# Side chains at the interface of a minibinder and a YdhG-like protein

The target was a YdhG-like domain-containing protein from Myxococcota.

Target sequence: MATKSRREAATTTKQPSQGTKKPAAPRASPAAPRKRTSIPEPGGATVTAFLDQLDHPLKKEIHVVRQLILGVSPEIREEIKWNAPSFRTTEHFATFNLRTQDRVRLILHTGAKAKKPAQQKGRIEDPEGLLEWLAEDRCLVTLISSADIESKRAALEAILSAWIARMESP

Starting minibinder sequence: SREKKERLFEAMLRVFKANRGLFGEDGSFSPEAARALLRLVRAEGSADLAVVDEVERNEDKMAEYWLQAEAEAR

A model of the two together, with the target as the first chain:
């Protein structure tokens, strides 16, 4: 990985210094050495910078859901894709929809490629009714507050785990 | 430019809602379906054509608009 300077990593935060809170100061990515010895999360600094600049009333709740997703499996990676934080193992399976300001919406899907004949509808147990299905392989989860997230945490974690397992199993 | 992108997104929402059975209900996103949606957006006439061209040239942008518009449309 000799390119060292991931082109996008450092260049993004310079221009917008206009009254937006912090240009990217916090965890932007000091040289590397101060990280723990555990495996770093690629894209975590990029998602953090994106969320730092986001003007959304439920930003704290978005962070809570972000950490909930990452906690489901150590294999999960995050990045900005499709104009939102997005999460993948081999393929992306969850992406935020951040245009709605009064709720946190998470799109569960099987990737934006026309390759996978992924049929999840009817194959994911949802006893608490968290899923609003849009298609055979896409649905929405809507969370309206921190309390709502906590009351649904275990159910959402189970759904995400099953979702990923089906995407990895033929 | 931001306003023009918002107008494009709103146009895509209207076209998506009017044509929901034609796009994506039975499977994954495809660039071909997204291009068909953008042709309907062009025909609707409210979006800036330069912005439509920009999105159509970029598969990740087409996927972005599709994925996010589908979520907004419910």
């Amino acid at each position: 990985m000799a390119t060292k300077s991931r082109r996008e990593a450092a260049t993004t935060t310079k221009q917008p210094s206009q009254g937006t809170k912090k240009p990217a100061a916090p965890r932007a990515s000091p040289a590397a050495p101060r990280k723990r010895t555990s495996i770093p999360e690629p894209g975590g600094a990029t998602v953090t910078a994106f969320l730092d600049q986001l003007d959304h009333p439920l930003k704290k709740e978005i962070h809570v859901v972000r950490q909930l997703i990452l906690g489901v499996s150590p294999e999960i990676r995050e990045e900005i894709k499709w104009n939102a934080p997005s999460f993948r193992t081999t393929e992306h399976f969850a992406t935020f929809n951040l245009r709605t300001q009064d709720r946190v919406r998470l799109i569960l899907h099987t990737g934006a490629k026309a390759k996978k004949p992924a049929q999840q509808k009817g194959r994911i147990e949802d006893p608490e009714g968290l899923l609003e299905w849009l298609a055979e392989d896409r649905c929405l989860v809507t969370l309206i507050s921190s309390a709502d997230i906590e009351s649904k945490r275990a159910a959402l974690e189970a759904i995400l785990s099953a979702w990923i397992a089906r995407m990895e199993s033929p | 430019s931001r306003e023009k992108k918002e107008r494009l997104f709103e146009a895509m929402l209207r076209v998506f809602k009017a044509n929901r059975g034609l796009f994506g209900e039975d499977g994954s996103f495809s660039p071909e379906a997204a291009r068909a949606l953008l042709r309907l957006v062009r025909a609707e006439g409210s979006a800036d054509l330069a912005v439509v061209d920009e999105v159509e040239r970029n598969e990740d942008k087409m996927a972005e608009y599709w994925l996010q518009a589908e979520a907004e449309a419910r």

All structures and effects described here came from computational prediction rather than measurement, and real binding may differ.

## The binder's helices and the loop around position 28

The first mutant, p.Arg2Gln, had lower predicted affinity than the starting design. Arg2, in the binder's first helix, had made no lasting contact with the target, and with glutamine there the binder could not be placed reliably. The contacts did not explain the loss, and the starting sequence remained the working design.

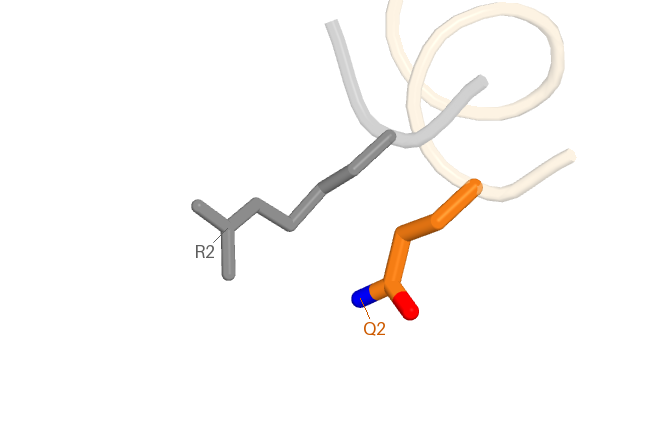
The p.Arg2Gln site, with no target residue near enough to draw; in the close-ups, the old side chain is gray, the new one orange and target residues blue. Dashes in these pictures mark polar contacts in a single prediction; the text follows the consensus of the predictions, so the two can differ.

Combining p.Ala43Arg with p.Ala63His gave a large predicted gain. Position 43, in helix 2, had no stable target contact with either side chain. In helix 4, Ala63 had rested against the target's Ala112, and histidine kept that contact while also reaching the target's Trp82, which it touched and hydrogen-bonded. Elsewhere, binder Glu10 formed a salt bridge with target Arg99, and binder Asp26 made a backbone-to-backbone hydrogen bond with target Glu136. A larger, polar ring plausibly filled space that alanine had left open, although the two substitutions were not tested separately. Both entered the working design.

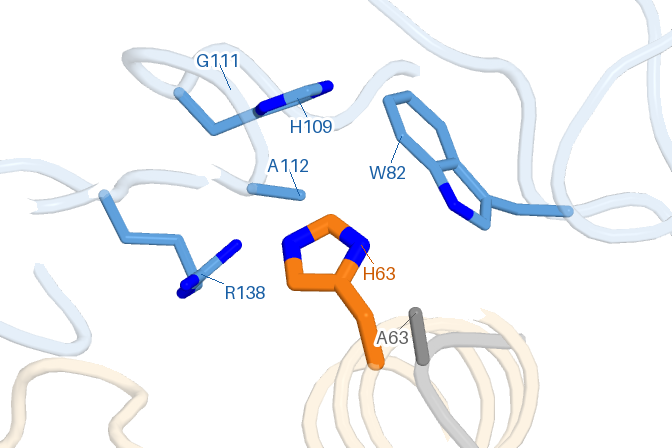
The p.Ala63His substitution among target residues Trp82, His109, Gly111, Ala112 and Arg138.

With p.Phe29Ile and p.Leu67Trp, predicted affinity was far lower. The binder's loop residue Phe29 had only grazed the target's Ala112, Ala114 and Arg138, whereas Leu67, in helix 4, had nestled against the target's Trp82, Thr95, Ile107 and His109. The mutant had no dependable binding arrangement. An indole ring may have been too much for a site that fitted leucine, but the loop substitution could also have contributed. Neither was kept.

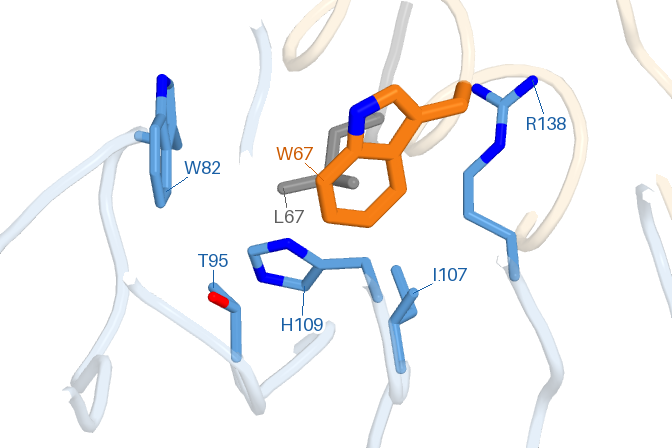
The p.Leu67Trp substitution with target residues Trp82, Thr95, Ile107, His109 and Arg138.

The pair p.Glu6Lys and p.Ser28Lys brought a large predicted loss. Glu6, in the binder's first helix, had formed a salt bridge with target Arg99, which a positively charged lysine could not replace. In the binder's loop, Ser28 had hydrogen-bonded to target Asp137, while Lys28 merely brushed the target's Pro117 and Arg138. Binder Asp26 lost its backbone bond to target Glu136, and binder His63 left target Trp82. New contacts, including binder Phe9 with Trp82, evidently did not compensate. Reversing a charge beside Arg99 was a plausible cause, though not an isolated one, and the pair was dropped.

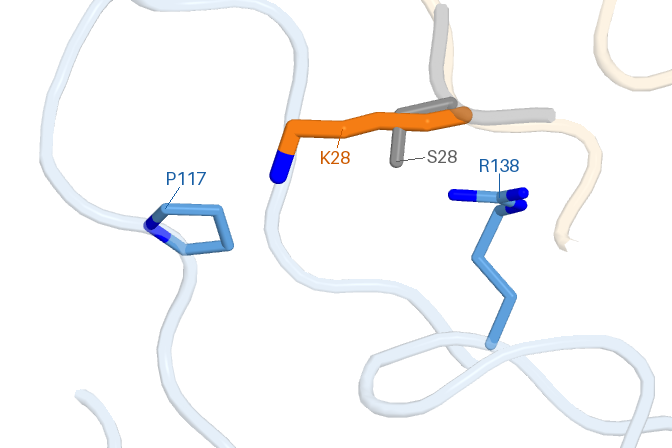
The p.Ser28Lys substitution near target Pro117 and Arg138, with the old binder overlaid on the new pose.

## Helix 4 and the target's strands

Made alone, p.Leu67His left predicted affinity much lower. Leucine's contacts with the target's Trp82, Thr95, Ile107 and His109 gave way to an uncertain placement of the whole binder. Histidine is flat and polar, and it probably could not stand in for a branched hydrocarbon on this largely nonpolar patch. Leu67 stayed.

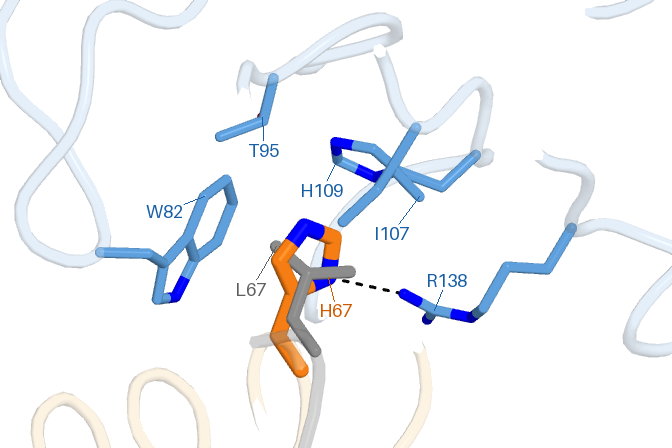
The p.Leu67His substitution facing target residues Trp82, Thr95, Ile107, His109 and Arg138.

A large predicted loss followed p.Glu59Leu and p.Glu72Arg, both in helix 4. Binder Glu59 had no persistent partner on the target. Binder Glu72, by contrast, had a salt bridge with target Arg99 and hydrogen bonds to target Asn97 and the backbone of target Thr100. The mutant could not be positioned with confidence. Putting one arginine against another, where opposite charges had paired, seemed the likelier cause, but Leu59 could not be ruled out. Both were discarded.

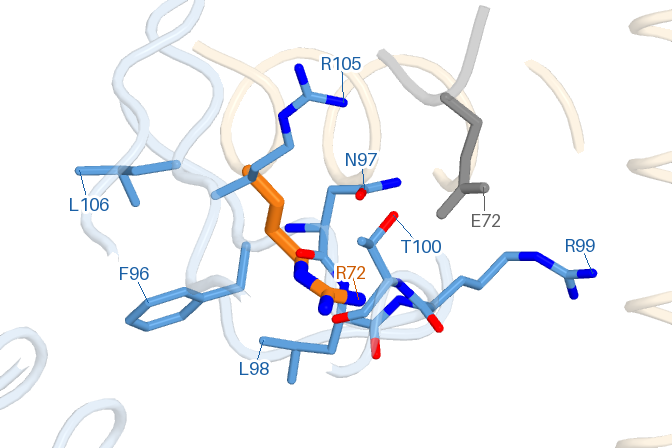
The p.Glu72Arg substitution near target Asn97, Arg99, Thr100 and Arg105, with the mutant overlaid on the earlier design's pose.

For p.Glu64Trp, predicted affinity was sharply lower. Binder Glu64 had lain against the target's Trp82 and Asn83. The new tryptophan touched Trp82 and hydrogen-bonded to its backbone, but the binder's His63 and Leu67 both lost their hold on that residue, with His63 meeting target Gly111 instead. The bulky ring appeared to win its own contacts at its neighbors' expense, a reminder to look beyond the substituted residue. It was not retained.

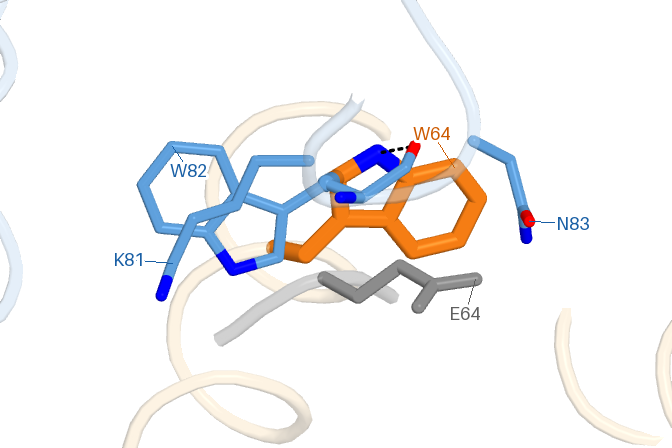
The p.Glu64Trp substitution beside target Lys81, Trp82 and Asn83.

The mutant carrying p.Phe29Tyr and p.Glu64Asp had higher predicted affinity. Where binder Phe29 had made only glancing contacts, Tyr29 formed a hydrogen bond through its backbone to target Asp137. The shorter acid at binder position 64 exchanged the target's Trp82 and Asn83 for a salt bridge with target Lys81, and binder Asp60 gave up its own bridge to that lysine. Binder His63 lost its hydrogen bond to target Trp82 but settled against the target's His109 and Gly111. Binder Phe9 reached Trp82, while the backbone bond from binder Asp26 disappeared. Aspartate may have presented its charge well to Lys81, but with so much rearranged, neither substitution could take sole credit. Both joined the working design.

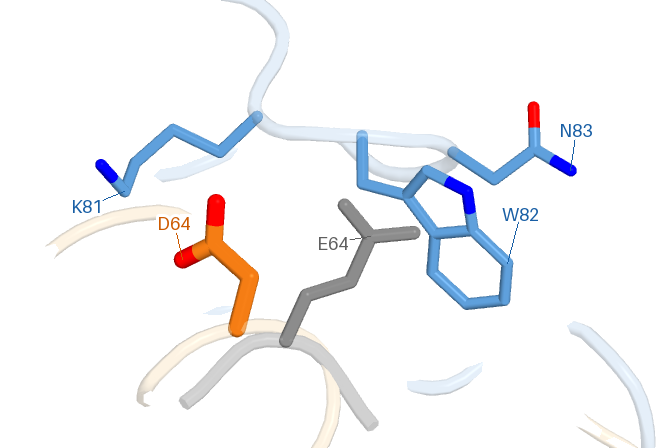
The p.Glu64Asp substitution with target Lys81, Trp82 and Asn83.

Together, p.Phe9Thr and p.Leu67Phe produced a large predicted loss. In this working design, binder Phe9 had leaned on the target's Trp82 and Arg99, and binder Leu67 on the target's Ile107, His109 and Arg138. No trustworthy complex emerged for the mutant. Threonine offers much less surface than phenylalanine, and a rigid ring at position 67 might have fitted poorly even though it was hydrophobic. Either could have been responsible, and neither was adopted.

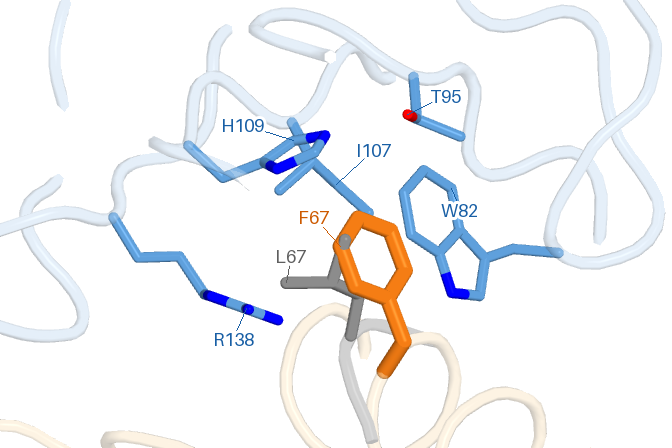
The p.Leu67Phe substitution among target Trp82, Thr95, Ile107, His109 and Arg138.

Predicted affinity was also far lower with p.Glu72Trp. Binder Glu72 had hydrogen-bonded to target Asn97 and rested against target Arg99, whereas the tryptophan mutant's placement was unreliable. Tryptophan can stack on arginine, but this polar site seemed to prefer a smaller, negatively charged hydrogen-bond acceptor. The working design was unchanged.

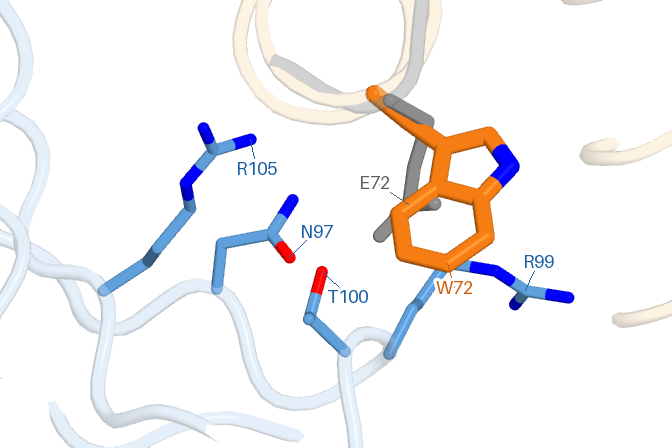
The p.Glu72Trp substitution near target Asn97, Arg99, Thr100 and Arg105.

Introducing p.Pro31Phe and p.Ala71Gln led to a steep predicted loss. Pro31, in the binder's second helix, had touched target Ala114. Ala71, in helix 4, had sat against the target's Asn97 and Ile107, with its backbone hydrogen-bonded to target Arg105. The model found no convincing arrangement for the mutant. A snug alanine often marks a place where a helix approaches too closely for a longer side chain, so glutamine may have caused crowding, as may Phe31. The pair was set aside.

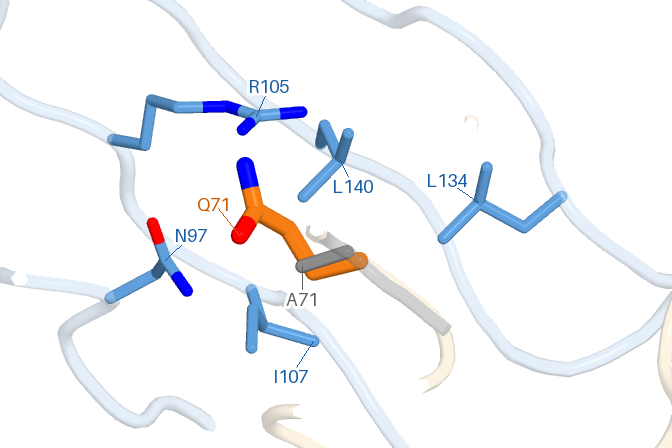
The p.Ala71Gln substitution near target Asn97, Arg105, Ile107, Leu134 and Leu140, with the mutant overlaid on the earlier design's pose.

## The binder's two ends and the sites around Arg99 and Arg138

When p.Arg2Gln was made in the current working design, predicted affinity was essentially unchanged. Neither arginine nor glutamine held a contact with the target. The earlier loss with this substitution therefore did not seem to reflect any general need for arginine there. Arg2 was kept.

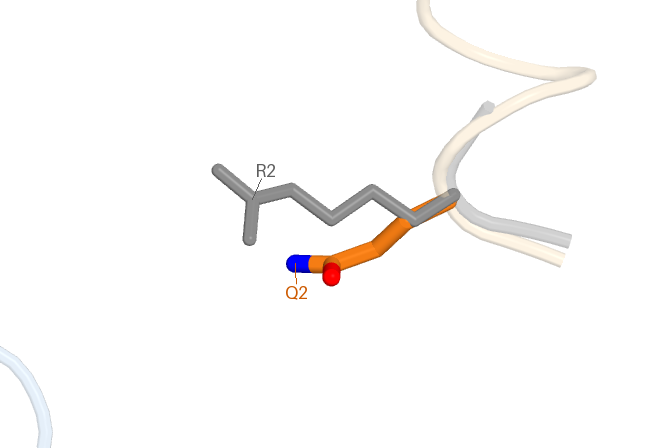
The p.Arg2Gln site, with no target residue close enough to be shown.

The substitution p.Glu70Gln made little difference to predicted affinity. Glu70, in the binder's helix 4, had lain against the target's Leu134 and Arg138 and formed a salt bridge with the latter. Glutamine kept only the Leu134 contact. However, binder His63 now touched and hydrogen-bonded to Arg138, and binder Leu67 reached target Thr95. The salt bridge thus appeared dispensable, perhaps because these contacts offset it. The working design kept Glu70.

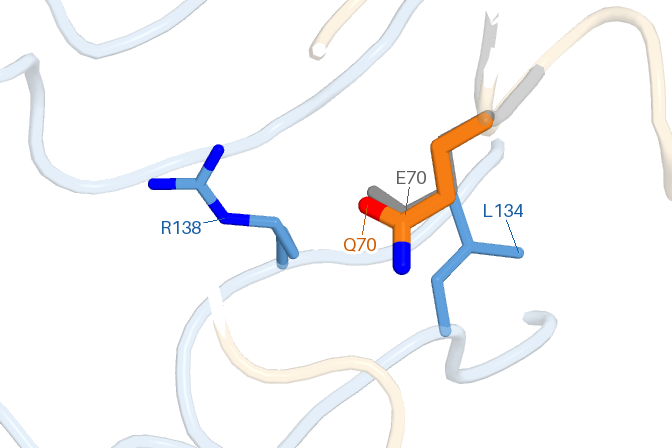
The p.Glu70Gln substitution beside target Leu134 and Arg138.

A predicted gain came with p.Glu72Asp. Like the glutamate, binder Asp72 hydrogen-bonded to target Asn97 and touched target Arg99, but it also made a salt bridge with Arg99, which Glu72 had no longer formed in this background. Nearby, binder Asp64 gained contact with target Trp82, while binder Tyr65 lost a hydrogen bond to it. Removing one methylene group probably placed the carboxylate better between its partners. Asp72 became part of the working design.

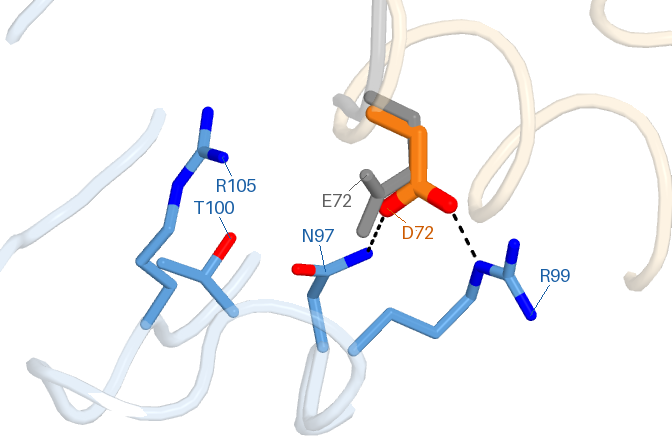
The p.Glu72Asp substitution with target Asn97, Arg99, Thr100 and Arg105.

With p.Ser28Arg and p.Asp64Gln, predicted affinity stayed about level. Binder Ser28 had by now been touching target Pro117. Arginine kept that contact, hydrogen-bonded to the proline's backbone and extended to the target's Gln119 and Asp137. Binder Gln64 lost the aspartate's salt bridge to target Lys81 and its contact with target Trp82, but bonded to the Lys81 backbone. Meanwhile, binder Asp60 resumed its bridge to Lys81, and binder Tyr65 its hydrogen bond to Trp82. Neighboring residues seemed able to cover for the missing charge. Neither substitution was carried forward.

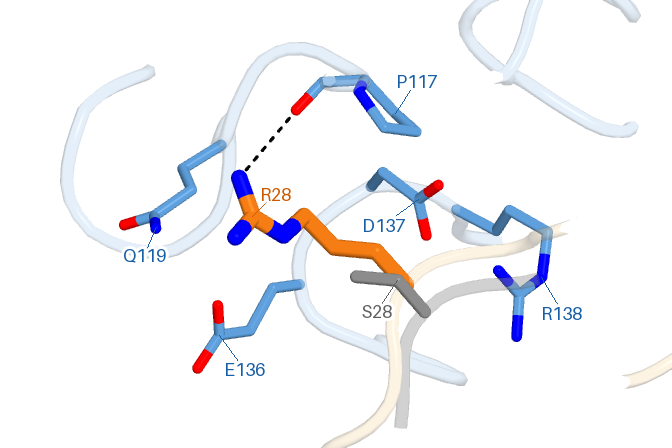
The p.Ser28Arg substitution near target Pro117, Gln119, Glu136, Asp137 and Arg138.

For p.Glu70Asn, the result was a large predicted loss. Binder Asn70 only skimmed the target's Leu134 and Arg138, with no salt bridge, and binder Arg74 lost contact with target Leu140. The binder's His63 and Leu67 picked up the same contacts as in the Gln70 mutant. Since glutamine had been tolerated and both amides lack a charge, the comparison pointed to length: asparagine was probably too short to lie against Leu134. Glu70 remained.

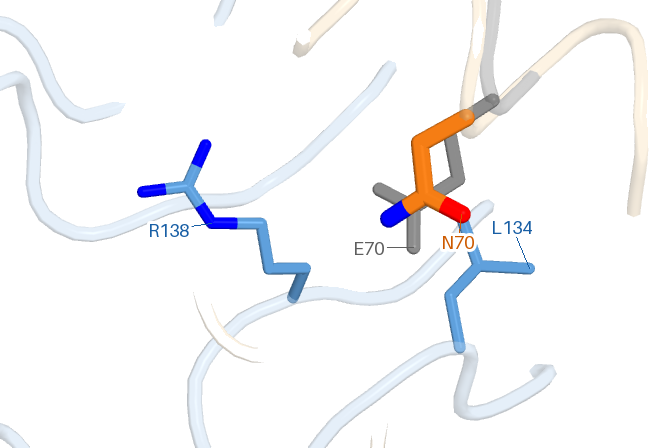
The p.Glu70Asn substitution facing target Leu134 and Arg138.

The combination of p.Leu67Ile and p.Asp72Gly had much lower predicted affinity. Binder Ile67 kept leucine's contact with target Ile107 and reached target Thr95, but lost the target's His109 and Arg138. Binder Gly72 retained none of the aspartate's interactions with the target's Asn97 and Arg99, and the binder shifted on the target. Isoleucine branches closer to the backbone than leucine, and glycine both removes a side chain and tends to loosen a helix, so either might have disturbed the fit. Both were rejected.

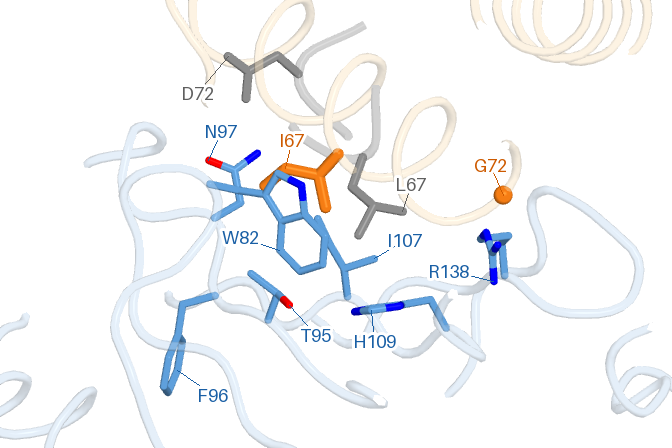
The p.Leu67Ile and p.Asp72Gly substitutions with target Trp82, Thr95, Phe96, Asn97, Ile107, His109 and Arg138.

Pairing p.Arg2Gln with p.Ser28Arg gave no appreciable change in predicted affinity. Binder Gln2 made a faint contact with target Asn83, where arginine had made none. Binder Arg28 again added a hydrogen bond to the backbone of target Pro117 and a contact with target Asp137, and binder Tyr65 hydrogen-bonded to target Trp82. These additions brought no evident benefit, possibly because fixing a long, flexible side chain costs about as much as its contacts return. The working design stood.

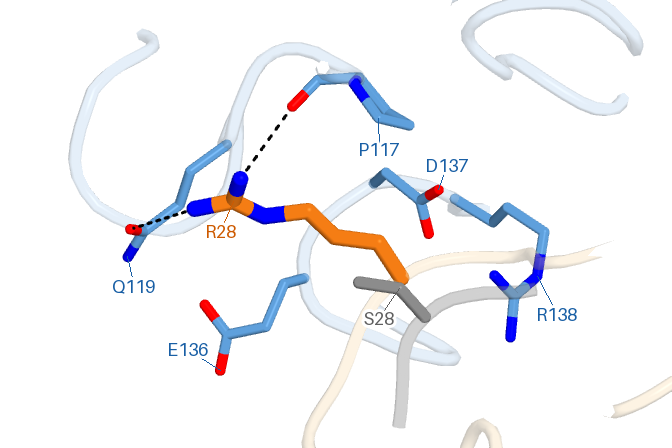
The p.Ser28Arg substitution alongside target Pro117, Gln119, Glu136, Asp137 and Arg138.

## The interface as a whole

The best design carried p.Phe29Tyr, p.Ala43Arg, p.Ala63His, p.Glu64Asp and p.Glu72Asp. Its predicted affinity was far higher than that of the starting design, and its interface was modelled with confidence.

Final minibinder sequence: SREKKERLFEAMLRVFKANRGLFGEDGSYSPEAARALLRLVRREGSADLAVVDEVERNEDKMHDYWLQAEADAR

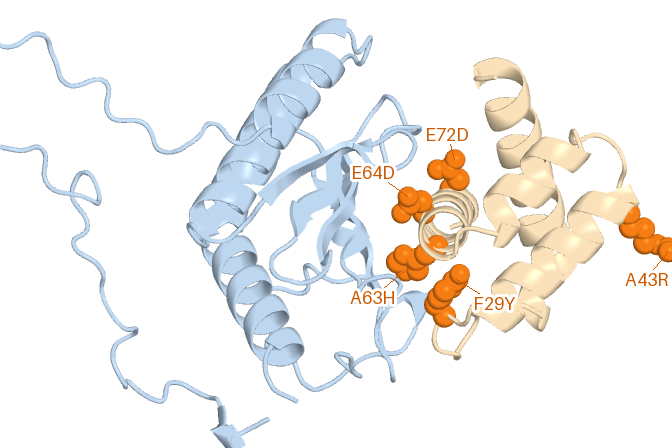
The final complex, with the target in pale blue, the binder in pale orange and the side chains that differ from the start as orange spheres.

The predictions favored a binder whose fourth helix carried most of the interface. At its center, they favored leucine at position 67, against the target's Ile107, His109 and Arg138, and the small Ala71 against the target's Asn97 and Ile107. Binder Gln68 hydrogen-bonded to target Asn97 and the backbone of target Phe96 in both the starting and final designs, but was never varied.

Around that center, the favored side chains were polar and of the appropriate length. Aspartate at binder position 72 suited the target's Asn97 and Arg99, and position 70 needed the reach of glutamate or glutamine toward target Leu134. Histidine at 63, against the target's His109, Gly111 and Ala112, and aspartate at 64, beside target Lys81, each arrived in a favorable pair, although glutamine was also tolerated at 64. Further support came from the binder's Phe9 and Glu10 at target Arg99, its Gly27 backbone at target Arg138, and its Arg74 at the target's Glu132, Leu134 and Leu140.

The clearest things to avoid, according to the predictions, were histidine at binder position 67, tryptophan at 64 or 72, and asparagine at 70. Paired substitutions also argued, less directly, against other replacements for Leu67, a larger residue at 71, glycine at 72, and positive charges facing the target's Arg99.